# Antibody Fv variants against a Streptomyces B12 binding domain protein

The target is a B12 binding domain protein from Streptomyces, possibly just one domain of it.

Target sequence: MQELPLISGPDPARELDALFVNAPLRDYEQRPRTNDYTLPVLGMAYIATYAQQAGFNVGIIDAEAHGLGIAATAKLVNTARPRWAAMNLLAPTYEMSARIATALDPGIALMVGGHHAKAMPDRVLADPRMANLRALVLGEGELRRV

Starting Fv, numbered sequentially along each chain: VH: EVQLQESGPSLVKPSQTLSLTCSVTGDSVTSGFWSWIRKFPGNKLEYMGYIYGGDDTVYHPSLKSRISITRDTSKNQYYLQLNSVTTEDTATYYCARSYIGYWGQGTSVTVSS VL: DIVLTQSPATLSVTPGDSVSLSCRASQSVLSVLHWYQQKSHESPRLLIKYASQSLSGIPSRFSGSGSGTDFTLSINSVETEDFGMYFCQQALGEIDTFGGGTKLEIK

Every structure and binding effect here is a computer prediction, presumably a reasonable guess, and none has been measured.

## 1. Heavy-chain S31I, light-chain D96E

Heavy-chain S31 in CDR-H1 grazes target T102, L104 and P106, while light-chain D96 in CDR-L3 forms a salt bridge with target K75.

This variant has far lower predicted affinity than the parent (the best design so far) and is dropped. It yields no reliable pose. Glutamate keeps the charge but may be too long for the bridge, though either replacement could be responsible.

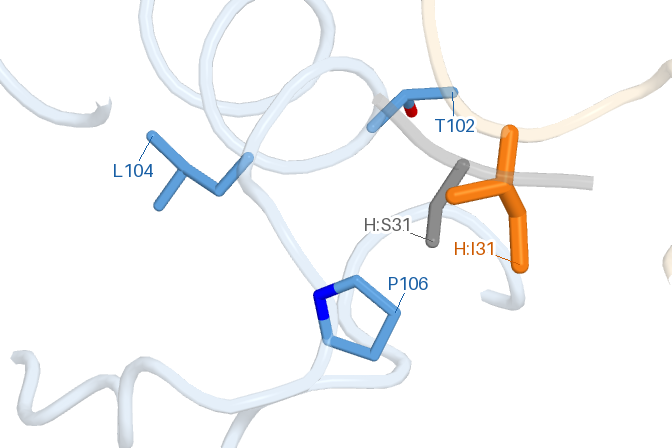
Heavy-chain S31I near target T102, L104 and P106, with the old side chain gray, the new one orange and the target blue. These views use one predicted model apiece and draw its polar contacts as dashes; a bond that most other predictions lack is treated as absent in the text.

## 2. Heavy-chain G53A

Heavy-chain G53 in CDR-H2 only brushes the target's helical T102 and A103.

Under G53A, predicted binding is better, and this becomes the parent. Alanine packs against both residues. Its methyl probably fills a small gap, outweighing the loss of a backbone hydrogen bond between heavy-chain G32 and target A103.

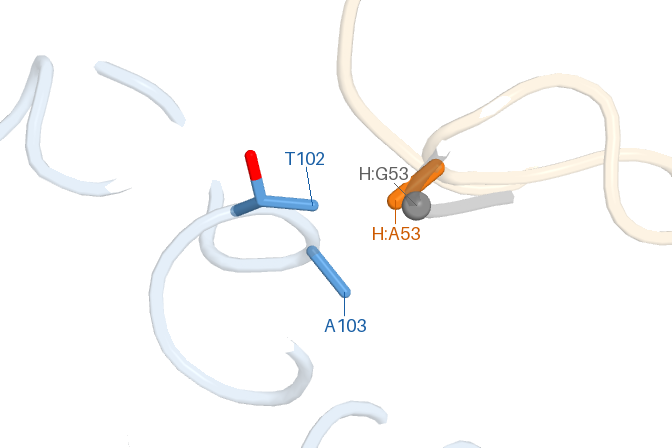
Heavy-chain G53A beside target T102 and A103.

## 3. Heavy-chain Y99F, light-chain V32S

Heavy-chain Y99 in CDR-H3 lies against target K75, N78, T79 and D105, hydrogen bonding to N78 and D105. Light-chain V32 in CDR-L1 rests on target L6 and L76.

According to the prediction, the pair makes the binder about as good at holding the target, so the parent stays. Phenylalanine keeps only the K75 contact, and serine hardly reaches the leucines. New packing between heavy-chain I100 and target T79 may compensate.

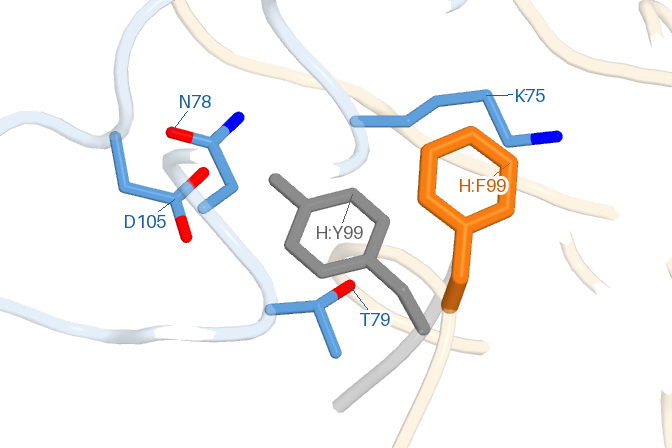
Heavy-chain Y99F with target K75, N78, T79 and D105.

## 4. Heavy-chain F33L, light-chain L30V

Heavy-chain F33 in CDR-H1 covers target A71, A74, K75 and A103. Light-chain L30 in CDR-L1 leans on target L6.

Predicted affinity is lower than the parent's, and the variant is discarded. Both smaller side chains keep their partners, but perhaps fit less snugly. Heavy-chain A53 loses target A103, while heavy-chain D27 picks up target P106.

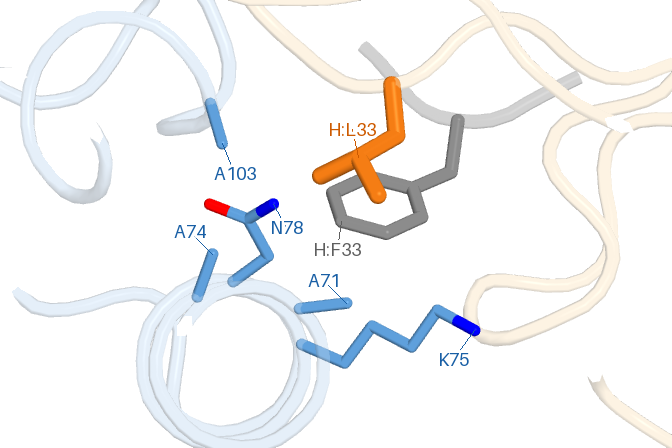
Heavy-chain F33L among target A71, A74, K75, N78 and A103.

## 5. Heavy-chain Y50W, light-chain D96Q

Heavy-chain Y50 in CDR-H2 packs against target A71 and K75, the lysine that light-chain D96 pairs with.

With these replacements, modelled binding is much worse, so neither is kept. No dependable pose emerges. Glutamine cannot form the salt bridge and tryptophan may crowd the same spot, but their effects cannot be separated.

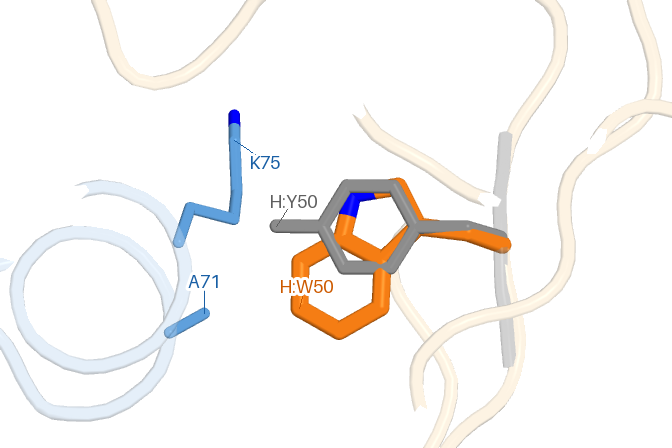
Heavy-chain Y50W, laid onto the parent's pose, with target A71 and K75.

## 6. Heavy-chain Y99V, light-chain K49G

Heavy-chain Y99 spans target K75, N78, T79 and D105. Light-chain K49, a framework residue, touches target T79 and hydrogen bonds to its backbone.

The prediction has this pair holding the target far less well, and the parent remains. The complex has no convincing pose. Shortening both side chains plausibly strips too much support from around T79.

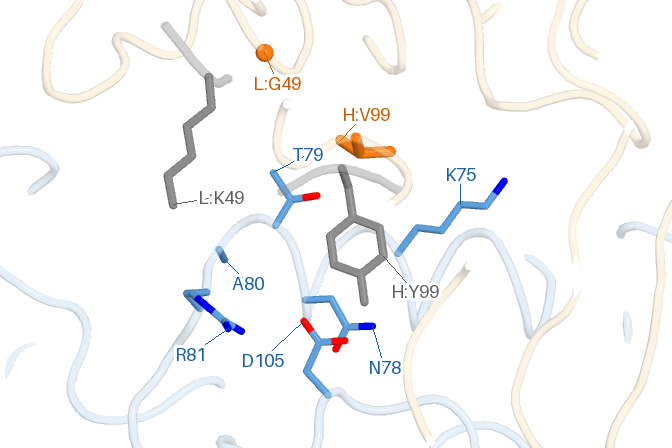
Heavy-chain Y99V and light-chain K49G with target K75, N78, T79, A80, R81 and D105.

## 7. Heavy-chain D27Y and Y50H

Heavy-chain D27 in CDR-H1 has no consistent target contact in the parent, whereas heavy-chain Y50 sits on target A71 and K75.

The variant's computed affinity is far lower, and it is set aside. Its placement is uncertain. A smaller, more polar histidine may cover that patch poorly, although D27Y could also be to blame.

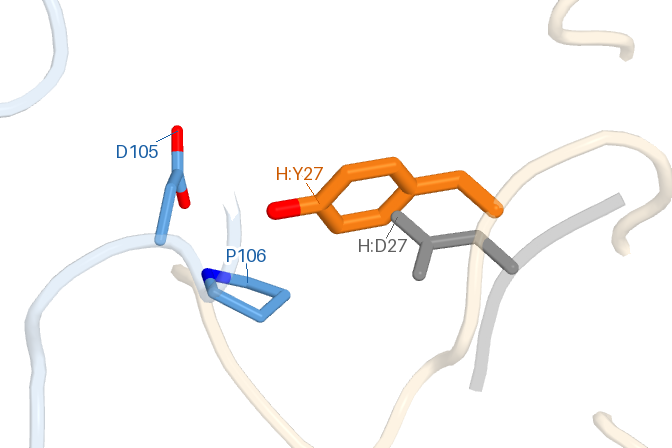
Heavy-chain D27Y near target D105 and P106.

## 8. Light-chain D96F

This time light-chain D96, the salt-bridge partner of target K75, is replaced alone.

Under D96F, predicted binding is much worse, with no trustworthy pose, so aspartate stays. Phenylalanine adds bulk and leaves the lysine without its countercharge. Together with the glutamate and glutamine variants, this suggests that both charge and short reach matter, though only D96F isolates the position.

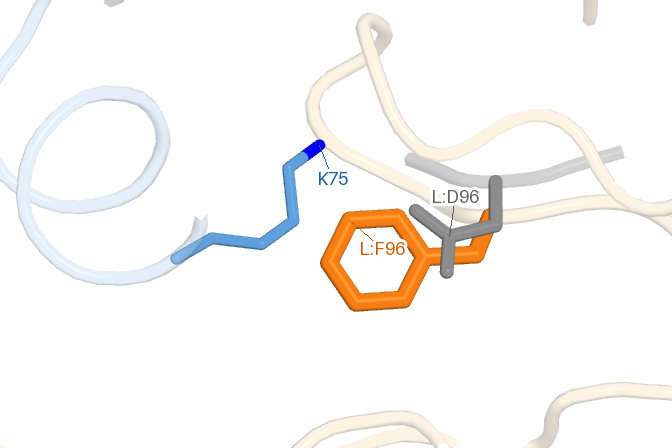
Light-chain D96F beside target K75.

## 9. Heavy-chain G54R

Heavy-chain G54 in CDR-H2 makes no lasting contact with the target.

According to the prediction, G54R makes the binder far worse at holding the target, and it is rejected. There is no reliable pose to explain why. The loop may need glycine's flexibility, or nearby target R99 and R129 may repel the arginine.

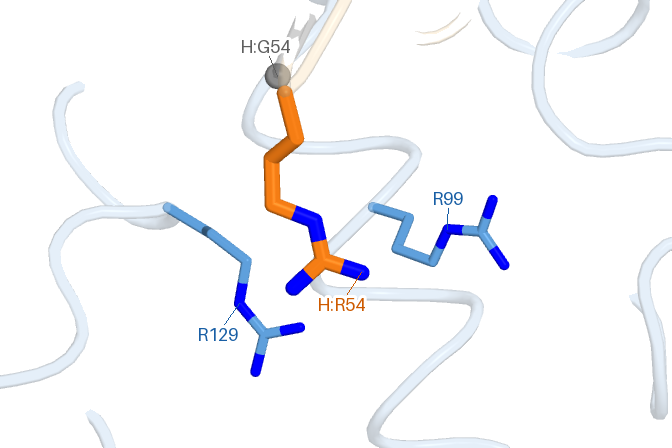
Heavy-chain G54R near target R99 and R129.

## 10. Heavy-chain D56E, light-chain E94D

Heavy-chain D56 in CDR-H2 forms a salt bridge with target R99. Light-chain E94 in CDR-L3 presses against target E29, a like charge.

This variant has higher predicted affinity and becomes the parent. Heavy-chain E56 has no steady partner, and light-chain D94 remains near E29 without packing against it. Easing that acidic contact may help, but the contacts do not clearly explain the gain.

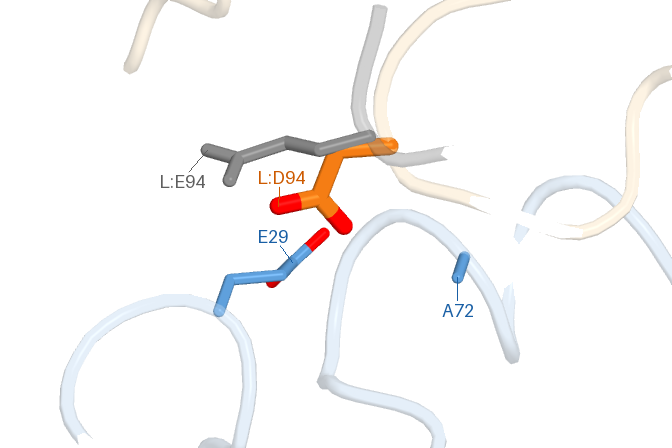
Light-chain E94D with target E29 and A72.

## 11. Light-chain S52R and A91S

Light-chain S52 in CDR-L2 skims target P12, and light-chain A91 in CDR-L3 lightly touches target K75 and L76.

With this pair, expected binding is worse, so the parent is retained. Arginine finds no stable partner, serine only grazes K75, and heavy-chain S31 loses its packing on target P106. These small shifts point to no clear cause.

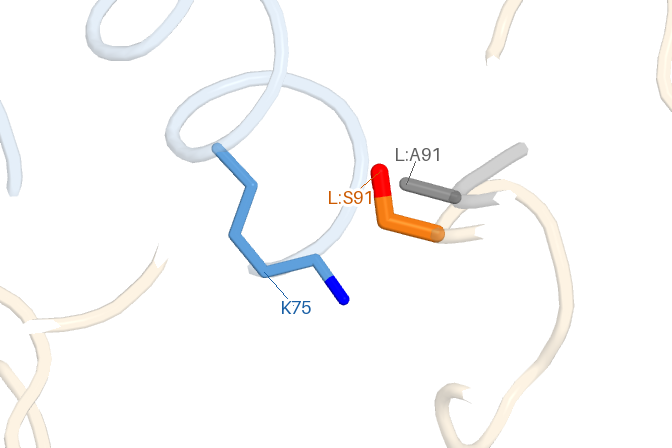
Light-chain A91S beside target K75.

## 12. Heavy-chain S31W, light-chain A91Y

In the current parent, heavy-chain S31 packs against target P106, and light-chain A91 just reaches target K75 and L76.

The prediction leaves the binder's hold roughly unchanged, and neither replacement is carried forward. Tryptophan still rests on P106, and tyrosine merely brushes target K75, L76 and T79. Light-chain Y50 loses its hydrogen bond to the target L76 backbone and its packing on T79 and A80, perhaps cancelling any benefit. Heavy-chain position 31 apparently tolerates bulk, making D96E the likelier problem in variant 1.

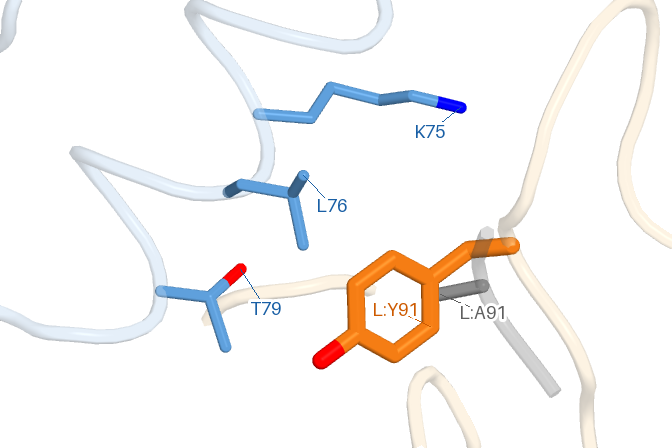
Light-chain A91Y with target K75, L76 and T79.

## 13. Heavy-chain F33E

Heavy-chain F33 sits on the patch formed by target A71, A74, K75 and A103.

Variant F33E has far lower predicted affinity and is dropped. No credible pose results. Despite the lysine, this surface is mostly nonpolar, and burying a carboxylate against alanines is probably costly.

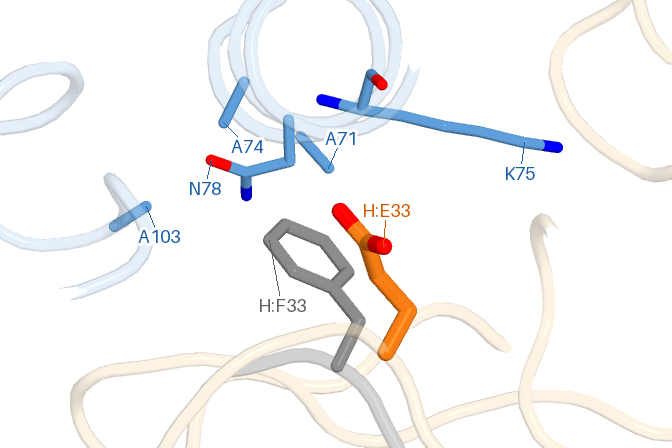
Heavy-chain F33E among target A71, A74, K75, N78 and A103.

## 14. Heavy-chain S31R and G32R

Heavy-chain S31 rests on target P106, and its neighbor G32 only grazes target D105 in the same loop.

Under these replacements, predicted binding is better, giving a new parent. Heavy-chain R31 keeps P106 and hydrogen bonds to target N132 and the L104 backbone. Heavy-chain R32 packs against D105 and P106, taking over the D105 salt bridge from heavy-chain R97. Long hydrogen-bond donors seem to suit this loop, though neither arginine is tested alone.

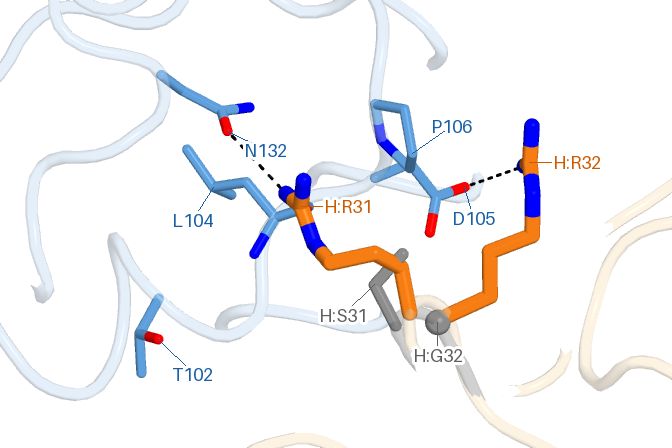
Heavy-chain S31R and G32R with target T102, L104, D105, P106 and N132.

## 15. Heavy-chain A53G, light-chain L92Y

Heavy-chain A53 packs against target T102 and A103, while light-chain L92 in CDR-L3 makes slight contact with target L68.

According to the prediction, this pair makes the binder worse at holding the target, so the parent stands. Glycine gives up the packing, and tyrosine finds no steady partner. Heavy-chain Y50 loses target K75, light-chain L30 loses target H66, and light-chain K49 loses its bond to target T79, although heavy-chain E56 gains a bridge to target R99. Losing the methyl probably contributes, consistent with variant 2.

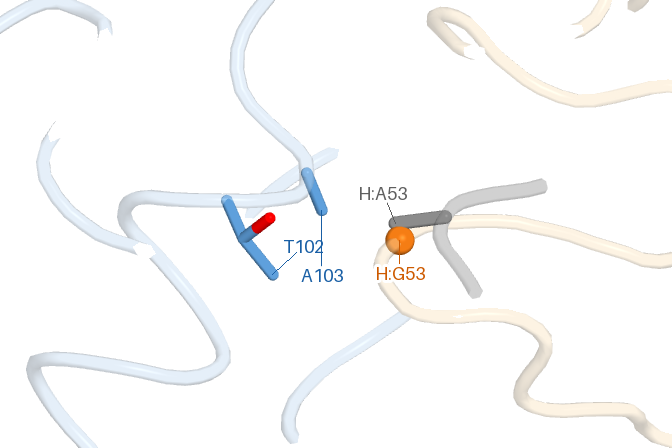
Heavy-chain A53G beside target T102 and A103.

## The best design and what the target favors

Variant 14 is the best overall, carrying heavy-chain S31R, G32R, G53A and D56E plus light-chain E94D. It is predicted to bind far better than the start, with moderate confidence in its interface.

Final sequence: VH: EVQLQESGPSLVKPSQTLSLTCSVTGDSVTRRFWSWIRKFPGNKLEYMGYIYAGDETVYHPSLKSRISITRDTSKNQYYLQLNSVTTEDTATYYCARSYIGYWGQGTSVTVSS VL: DIVLTQSPATLSVTPGDSVSLSCRASQSVLSVLHWYQQKSHESPRLLIKYASQSLSGIPSRFSGSGSGTDFTLSINSVETEDFGMYFCQQALGDIDTFGGGTKLEIK

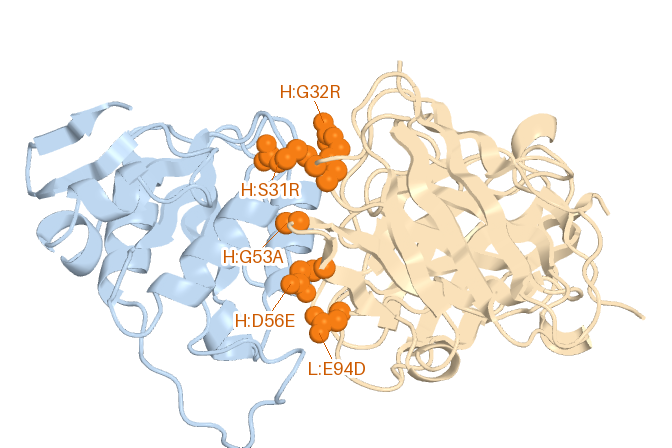
The final complex, with the target pale blue, the binder pale orange and side chains that differ from the start as orange spheres.

The predictions favor an interface centered on the target helix around K75, with aspartate at light-chain 96 pairing with that lysine and aromatic rings at heavy-chain 33 and 50 covering the neighboring alanine-rich surface. Heavy-chain Y99 and light-chain K49 and Y50 surround target T79, while light-chain L30 and V32 meet target L6 and L76, although none of these is tested alone. A small methyl at heavy-chain 53 suits target T102 and A103, and paired arginines at heavy-chain 31 and 32 suit the loop around target D105.

They argue against replacing light-chain D96, putting an acid at heavy-chain 33 or arginine at heavy-chain 54, and shrinking heavy-chain 99 and light-chain 49 together. The salt bridge to target R99 appears dispensable.